User: The target is a bacterial CpXC domain-containing protein: MPKILCECDEVIRLHDIPSPNVLMMISDEEYDEFSGLIDAEELYMRMKMIVKCPSCKRLYFFSKGIESPAEIYTFERLRE

The starting antibody Fv, numbered sequentially along each chain, is: VH: QITLKESGPTLVKPTQTLTLTCTFSGFSLSHWAVGVSWIRQPPGKALEWLASIYVGDEKAYNPSLKSRLTVTKDTSKNQVVLTMTNMDPVDTATYYCARGFRAYISYWGQGTLVTVSS VL: DIQMTQSPSSLSTSVGDRVTITCRASQDSKNPPAWYQQKPGKAPKLLIYDNSKLASGVASRFSGSGSGTDFTFTISSLQPEDVATYFCQQLFDDLVTFGQGTKLEIK

Expert: All structures and binding effects here are computed predictions, with no experimental measurements behind them.

User: The first step is VH V55I/E58D with VL D93G. VH Val55 rests against target Ile66 and Glu67, and VH Glu58 against target Met1 and Pro2. VL Asp93 forms a salt bridge with target Arg13 and touches His15. Do these substitutions compromise recognition?

Expert: No, predicted recognition is about the same, and the parent sequence stays. VH Ile55 keeps both partners, but VH Asp58 and VL Gly93 hardly reach the target. The lost salt bridge may therefore be dispensable.

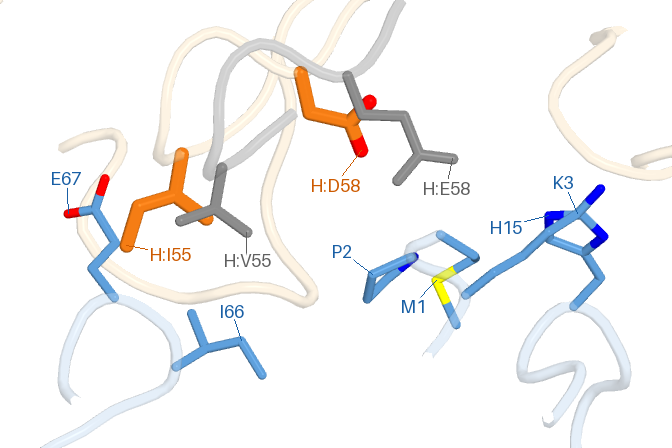
VH V55I/E58D near target Met1, Pro2, Ile66 and Glu67, with old side chains gray, new ones orange and target residues blue. Each close-up shows one of several predicted models, with close polar atoms joined by dashes; the text goes by what most predictions agree on, which may be fewer bonds.

User: VH Ser30 grazes target Ile66, VH Glu58 meets the target's first two residues, and VH Ala103 touches target Ile17. Would binding be better or worse after VH S30D/E58D/A103S?

Expert: Neither; it is predicted to be similar, so nothing is kept. VH Asp30 and Ser103 behave like their predecessors. VH Asp58 hydrogen-bonds to the target's Met1 backbone, perhaps offsetting a bond lost between VH Tyr104 and target Glu41.

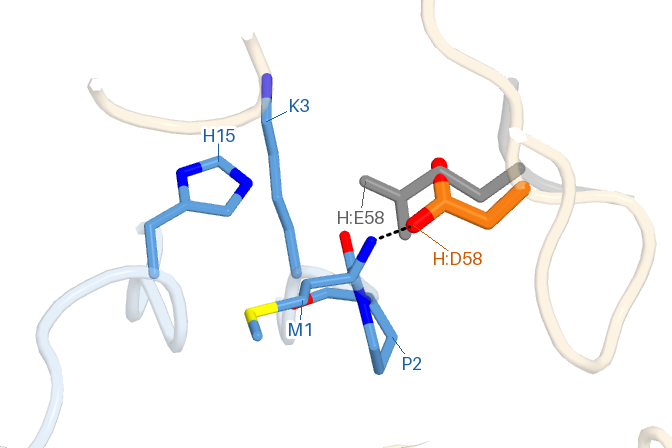
VH E58D beside target Met1 and Pro2.

User: VH Phe101, in CDR-H3, lies against the target's helical Glu41, Tyr44 and Met45. Would VH F101N be worth keeping?

Expert: No, predicted binding declines. VH Asn101 hydrogen-bonds to target Glu41, but the ring's packing disappears, as does the bond from VH Arg102 to target Tyr44. A small polar amide probably cannot cover this largely hydrophobic surface.

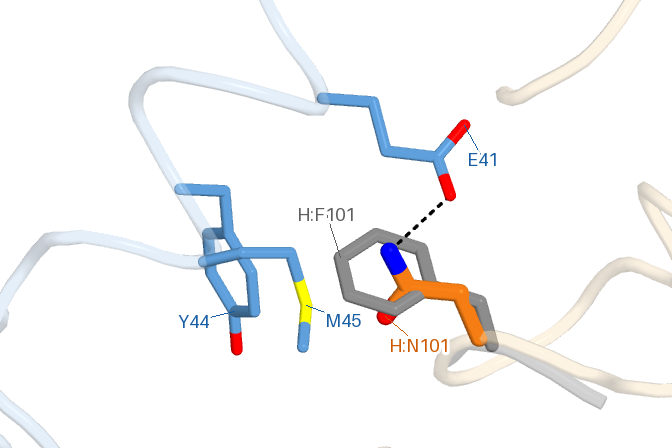
VH F101N beside target Glu41, Tyr44 and Met45.

User: Next is VH W32F/Y54F/F101R. VH Trp32 contacts target Met1, Val22, Met24, Tyr44, Met49 and Ile66, VH Tyr54 grazes target Met1, and VH Phe101 covers the helix. Does this variant bind less well than the parent sequence?

Expert: Yes, far less well in the prediction, which yields no reliable bound arrangement. Losing VH Phe101 plausibly contributes, but the substitutions cannot be judged separately here.

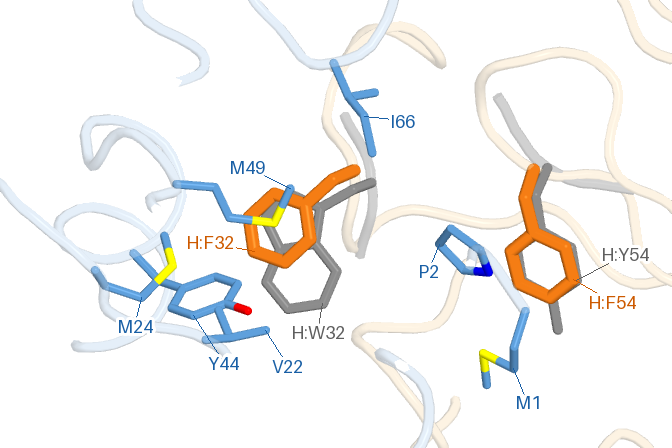
VH W32F/Y54F with target Met1, Val22, Met24 and Met49.

User: VL Pro32, in CDR-L1, touches target Ile17. What does VL P32V do to the strength of the complex?

Expert: Nothing notable is predicted, and the parent sequence stays. VL Val32 makes no lasting contact, while VL Asn31 settles against target Ile17 and may compensate.

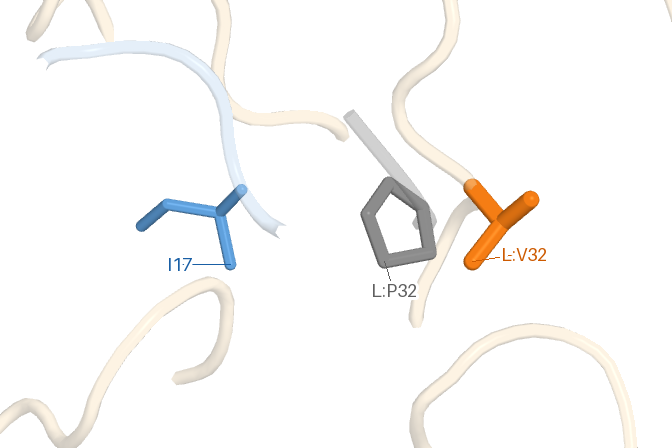
VL P32V beside target Ile17.

User: Next to VH Phe101 on the helix, VH Arg102 touches target Ile17 and hydrogen-bonds to Tyr44, while VH Tyr104 bonds to target Glu41. Does VH F101Y/R102M/Y104K compromise recognition?

Expert: Yes, predicted recognition is severely compromised. The binder cannot be placed with confidence, so its new contacts are unknown. Changing these residues together probably disrupts how CDR-H3 fits the helix.

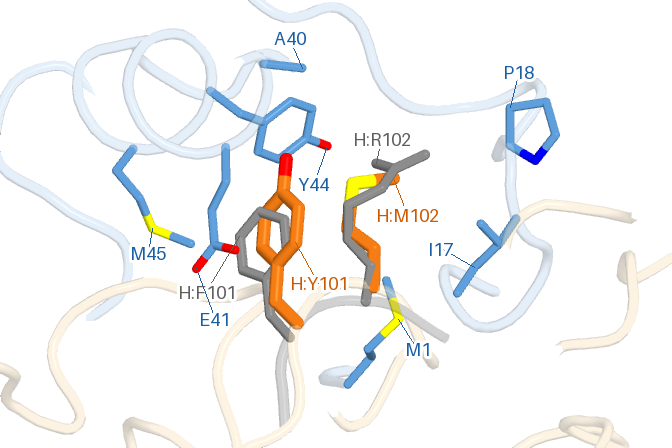
VH F101Y/R102M with target Ile17, Glu41, Tyr44 and Met45.

User: VH Tyr54 skims target Met1, VH Ala103 touches target Ile17, and VL Asp93 pairs with target Arg13. Would binding be better or worse after VH Y54L/A103M with VL D93Q?

Expert: Worse, according to the prediction. VH Leu54 has no stable contact, VH Met103 still meets target Ile17, and VL Gln93 trades the salt bridge for a backbone hydrogen bond to target His15. VL Pro32 loses target Ile17, so crowding by methionine is one possible cause.

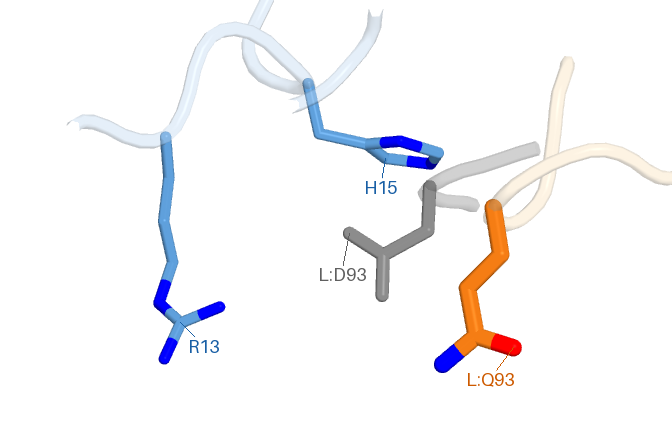
VL D93Q beside target Arg13 and His15.

User: VH Ala33 only just reaches target Tyr44, VH Phe101 covers the helix, and VL Asp93 contacts target Arg13 and His15. Would VH A33I/F101L with VL D93Q be worth adopting?

Expert: No, predicted binding falls sharply, and no dependable complex emerges. Leucine may be a poor stand-in for the flat aromatic ring, though the other substitutions could share the blame.

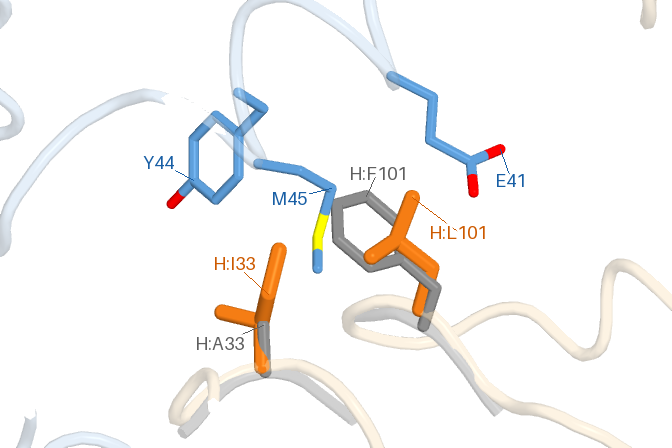
VH A33I/F101L with target Glu41, Tyr44 and Met45.

User: VH Phe101 and Tyr104 both contact target Glu41, while VL Asp94 brushes target Met1 and His15. Does VH F101E/Y104N with VL D94N bind less well than the parent sequence?

Expert: Yes, it is expected to bind far less well. The modelled placement is too uncertain to read, but a carboxylate near target Glu41 could add repulsion to the loss of aromatic packing.

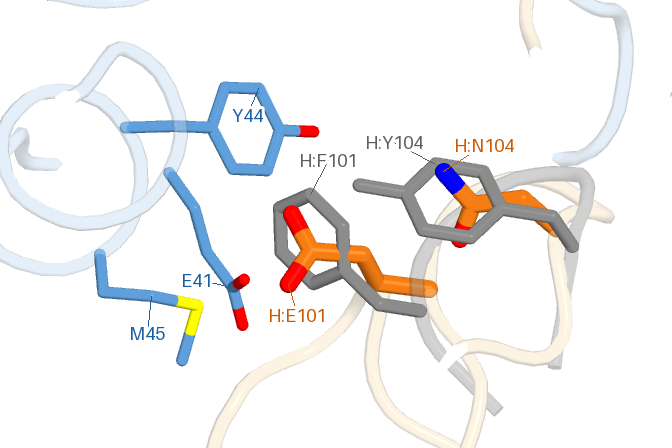
VH F101E/Y104N with target Glu41, Tyr44 and Met45.

User: VH Ala33 grazes target Tyr44, VL Leu91 grazes target Ile17, and VL Phe92 has no regular partner. What does VH A33R with VL L91D/F92D do to the strength of the complex?

Expert: It strengthens the modelled complex, and this becomes the parent sequence. VH Arg33 lies against target Met1 and Tyr44, hydrogen-bonding to Tyr44 and the backbone of Leu14 and Asp16. VL Asp94 also gains a bond to the target's Met1 backbone. Arginine's reach and hydrogen-bond donors suit exposed loop carbonyls, making it the likely contributor. Neither new aspartate holds a target contact, though they could act indirectly.

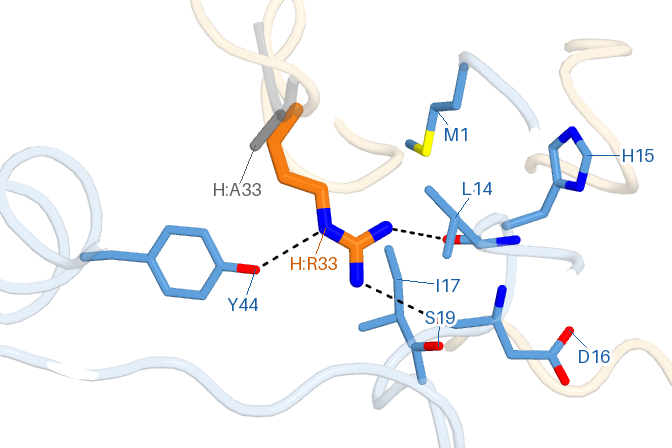
VH A33R among target Met1, Leu14, Asp16 and Tyr44.

User: VH Trp32, in CDR-H1, now touches target Pro2, Leu14, Val22, Met24, Met49 and Ile66. Does VH W32F alone compromise recognition?

Expert: No, predicted recognition improves, and the substitution is carried forward. VH Phe32 keeps those partners except Leu14, while VH Arg33 gains target Ile17 and VL Asp94 gains target His15. The smaller ring may fill the hydrophobic patch while letting its neighbours settle. The earlier loss with VH W32F/Y54F/F101R thus probably reflects the other substitutions or the different parent sequence.

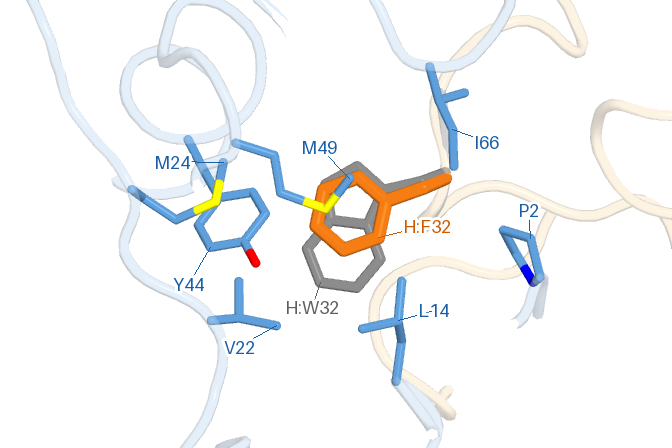
VH W32F among target Val22, Met24, Met49 and Ile66.

User: VH Tyr54, in CDR-H2, now rests on target Met1. Would binding be better or worse after VH Y54L?

Expert: Worse, by the prediction. VH Leu54 and Arg33 both lose hold of target Met1, and VH Phe32 loses target Pro2 and Val22. New hydrogen bonds from VH Gly56 and Glu58 apparently do not compensate. The tyrosine may help seat the target's N-terminus.

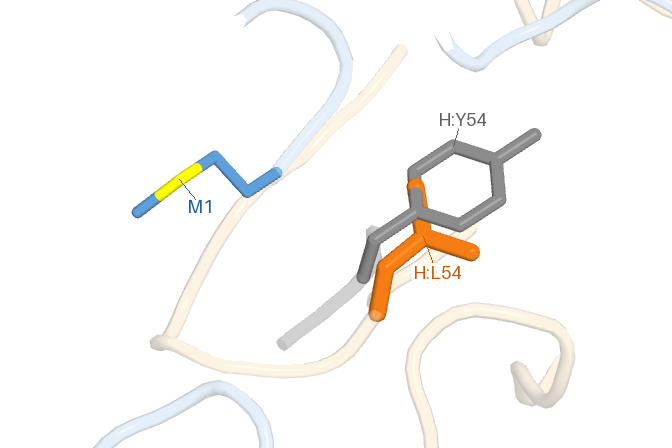
VH Y54L beside target Met1.

User: VH Gly35 has no lasting target contact, VH Glu58 touches target Met1 and Pro2, and VL Asn31 bonds to the backbone of target His15 and Ile17. Would VH G35Y/E58D with VL N31S be worth keeping?

Expert: Yes, predicted binding improves, giving a new parent sequence. VH Asp58 bonds to the target's Met1 backbone. VL Ser31 only skims the loop, but VL Lys30 forms a backbone-to-backbone bond with target Ile17, and VH Tyr104 regains its bond to target Glu41. VH Tyr35 has no consistent target partner. The binder's loops may be settling differently, but no single substitution can take the credit.

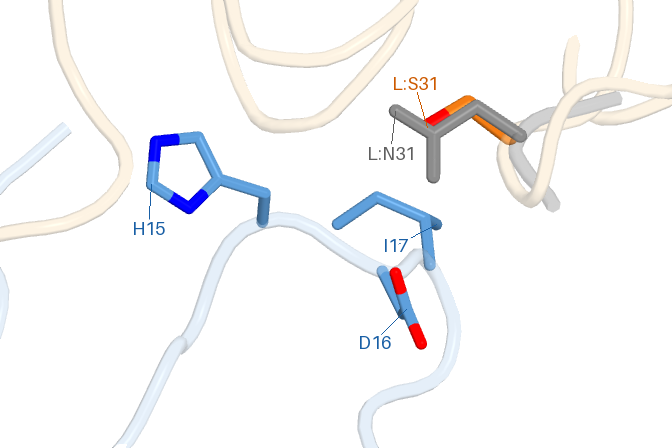
VL N31S beside target His15, Asp16 and Ile17.

User: VH Arg33 now bonds to target Leu14 and Tyr44, VL Asp93 pairs with target Arg13, and VL Asp94 bonds to target Met1 and His15. Does VH R33M with VL D93Y/D94M bind less well than the parent sequence?

Expert: Yes, computed binding is much weaker. All the new side chains touch the target, and VL Tyr93 bonds to the target's Pro2 backbone, but the polar links you describe vanish. Hydrophobic contact seems unable to replace them.

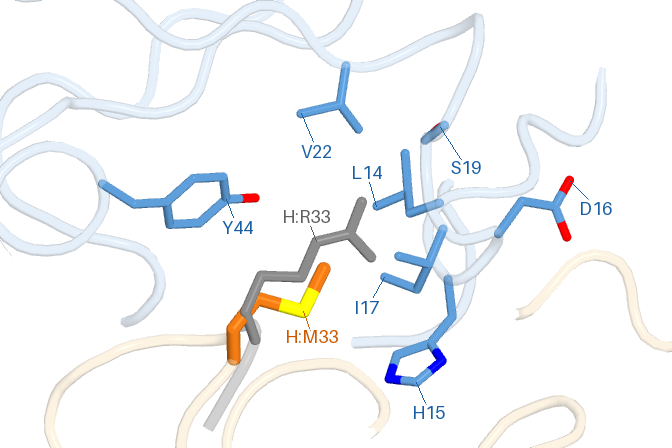
VH R33M near target Leu14, Ile17 and Tyr44.

User: Besides its hydrogen bonds, VH Arg33 lies against target Met1, Ile17 and Tyr44. What does VH R33L alone do to the strength of the complex?

Expert: It greatly weakens the predicted complex. VH Leu33 touches target Met1 and Tyr44 without hydrogen bonding, and VH Phe32 loses target Val22 and Tyr44. This isolates the arginine's importance, which probably lies in its length and polar tip.

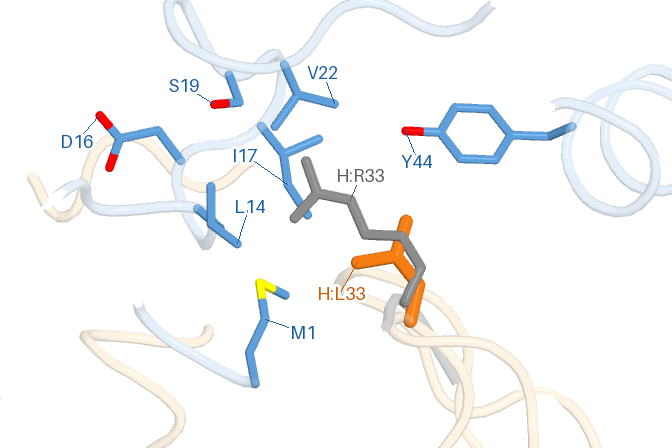
VH R33L near target Met1, Leu14 and Tyr44.

User: VL Asp94, in CDR-L3, hydrogen-bonds to target His15 and the Met1 backbone. Does VL D94N compromise recognition?

Expert: Yes, predicted recognition suffers. VL Asn94 still touches target His15 but loses both bonds, and VL Lys30 releases target Asp16 and Ile17. Since the size hardly changes, the negative charge probably matters, perhaps by attracting the target's N-terminal amino group.

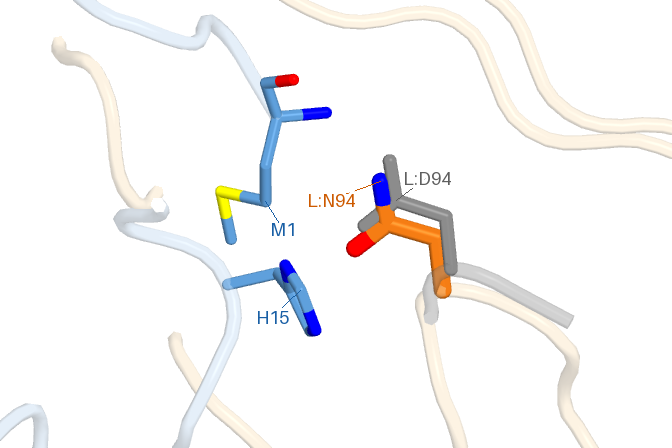
VL D94N beside target Met1 and His15.

User: VH Arg33 bridges target Leu14 and Tyr44, VH Tyr54 touches target Met1, and VL Ser31 skims target His15 and Ile17. Would binding be better or worse after VH R33L/Y54W with VL S31F?

Expert: Much worse, as modelled. VH Trp54 covers target Met1 and Pro2, and VL Phe31 covers target His15 through Ile17, but VH Leu33 retains only target Tyr44. Losing the arginine could explain the decline by itself, leaving the larger rings' merit unknown.

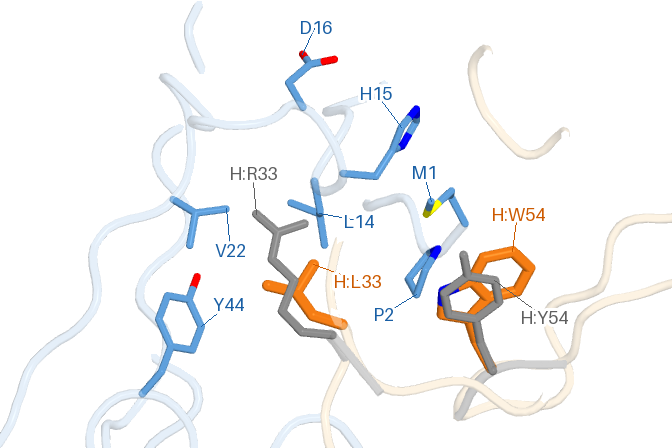
VH R33L/Y54W near target Met1, Pro2, Leu14 and Tyr44.

User: VH Ser30 brushes target Ile66 and Glu67, VH Tyr54 rests on target Met1, and VH Arg102 contacts target Ile17 and Tyr44. Would VH S30Y/Y54G/R102H be worth adopting?

Expert: No, predicted binding drops steeply. VH Tyr30 stays peripheral, VH Gly54 loses target Met1, and VH His102 keeps its packing but not the hydrogen bond to target Tyr44. Several neighbours also release target Ile17. These losses probably add up.

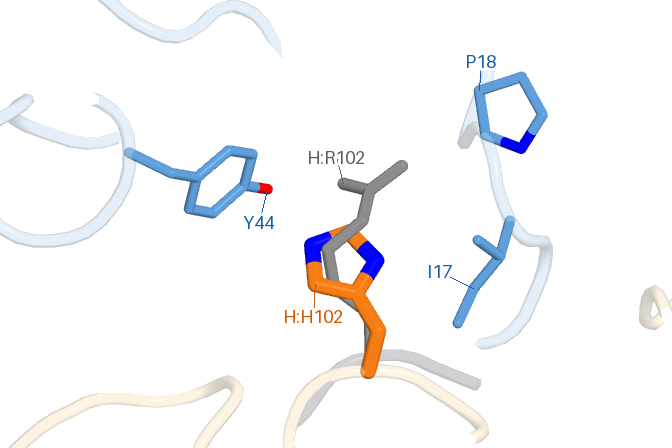
VH R102H beside target Ile17, Pro18 and Tyr44.

User: Which design comes out best overall?

Expert: The one carrying VH W32F/A33R/G35Y/E58D and VL N31S/L91D/F92D. It has a confidently modelled interface and is predicted to bind far better than the start: VH: QITLKESGPTLVKPTQTLTLTCTFSGFSLSHFRVYVSWIRQPPGKALEWLASIYVGDDKAYNPSLKSRLTVTKDTSKNQVVLTMTNMDPVDTATYYCARGFRAYISYWGQGTLVTVSS VL: DIQMTQSPSSLSTSVGDRVTITCRASQDSKSPPAWYQQKPGKAPKLLIYDNSKLASGVASRFSGSGSGTDFTFTISSLQPEDVATYFCQQDDDDLVTFGQGTKLEIK

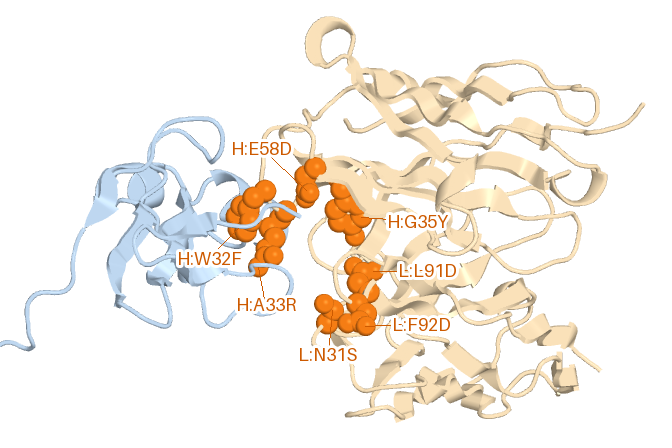
The whole final complex, with the target pale blue, the binder pale orange and side chains that differ from the start as orange spheres.

User: What does this target want from a binder?

Expert: The predictions favor aromatic packing with well-placed polar groups alongside. Phenylalanine at VH 32 suits the patch around target Val22, Met24 and Met49 better than tryptophan. VH Phe101 covers the helix at target Tyr44 and Met45, and VH Tyr54 supports target Met1. VH 33 calls for arginine, which links the target's Leu14 backbone to Tyr44, and VL 94 for aspartate, which engages target Met1 and His15. Around these, VH Arg99 and Tyr104 hold target Glu41, VH Arg102 bonds to target Tyr44, and VH Asp58 to target Met1, though their separate contributions are untested.

There appears to be more freedom at VH 30 and 55 and at VL 32 and 93. The predictions argue against making VH Arg33 hydrophobic, neutralizing VL Asp94, or giving up the rings of VH Phe101 and Tyr54, even when the replacement brings new contacts.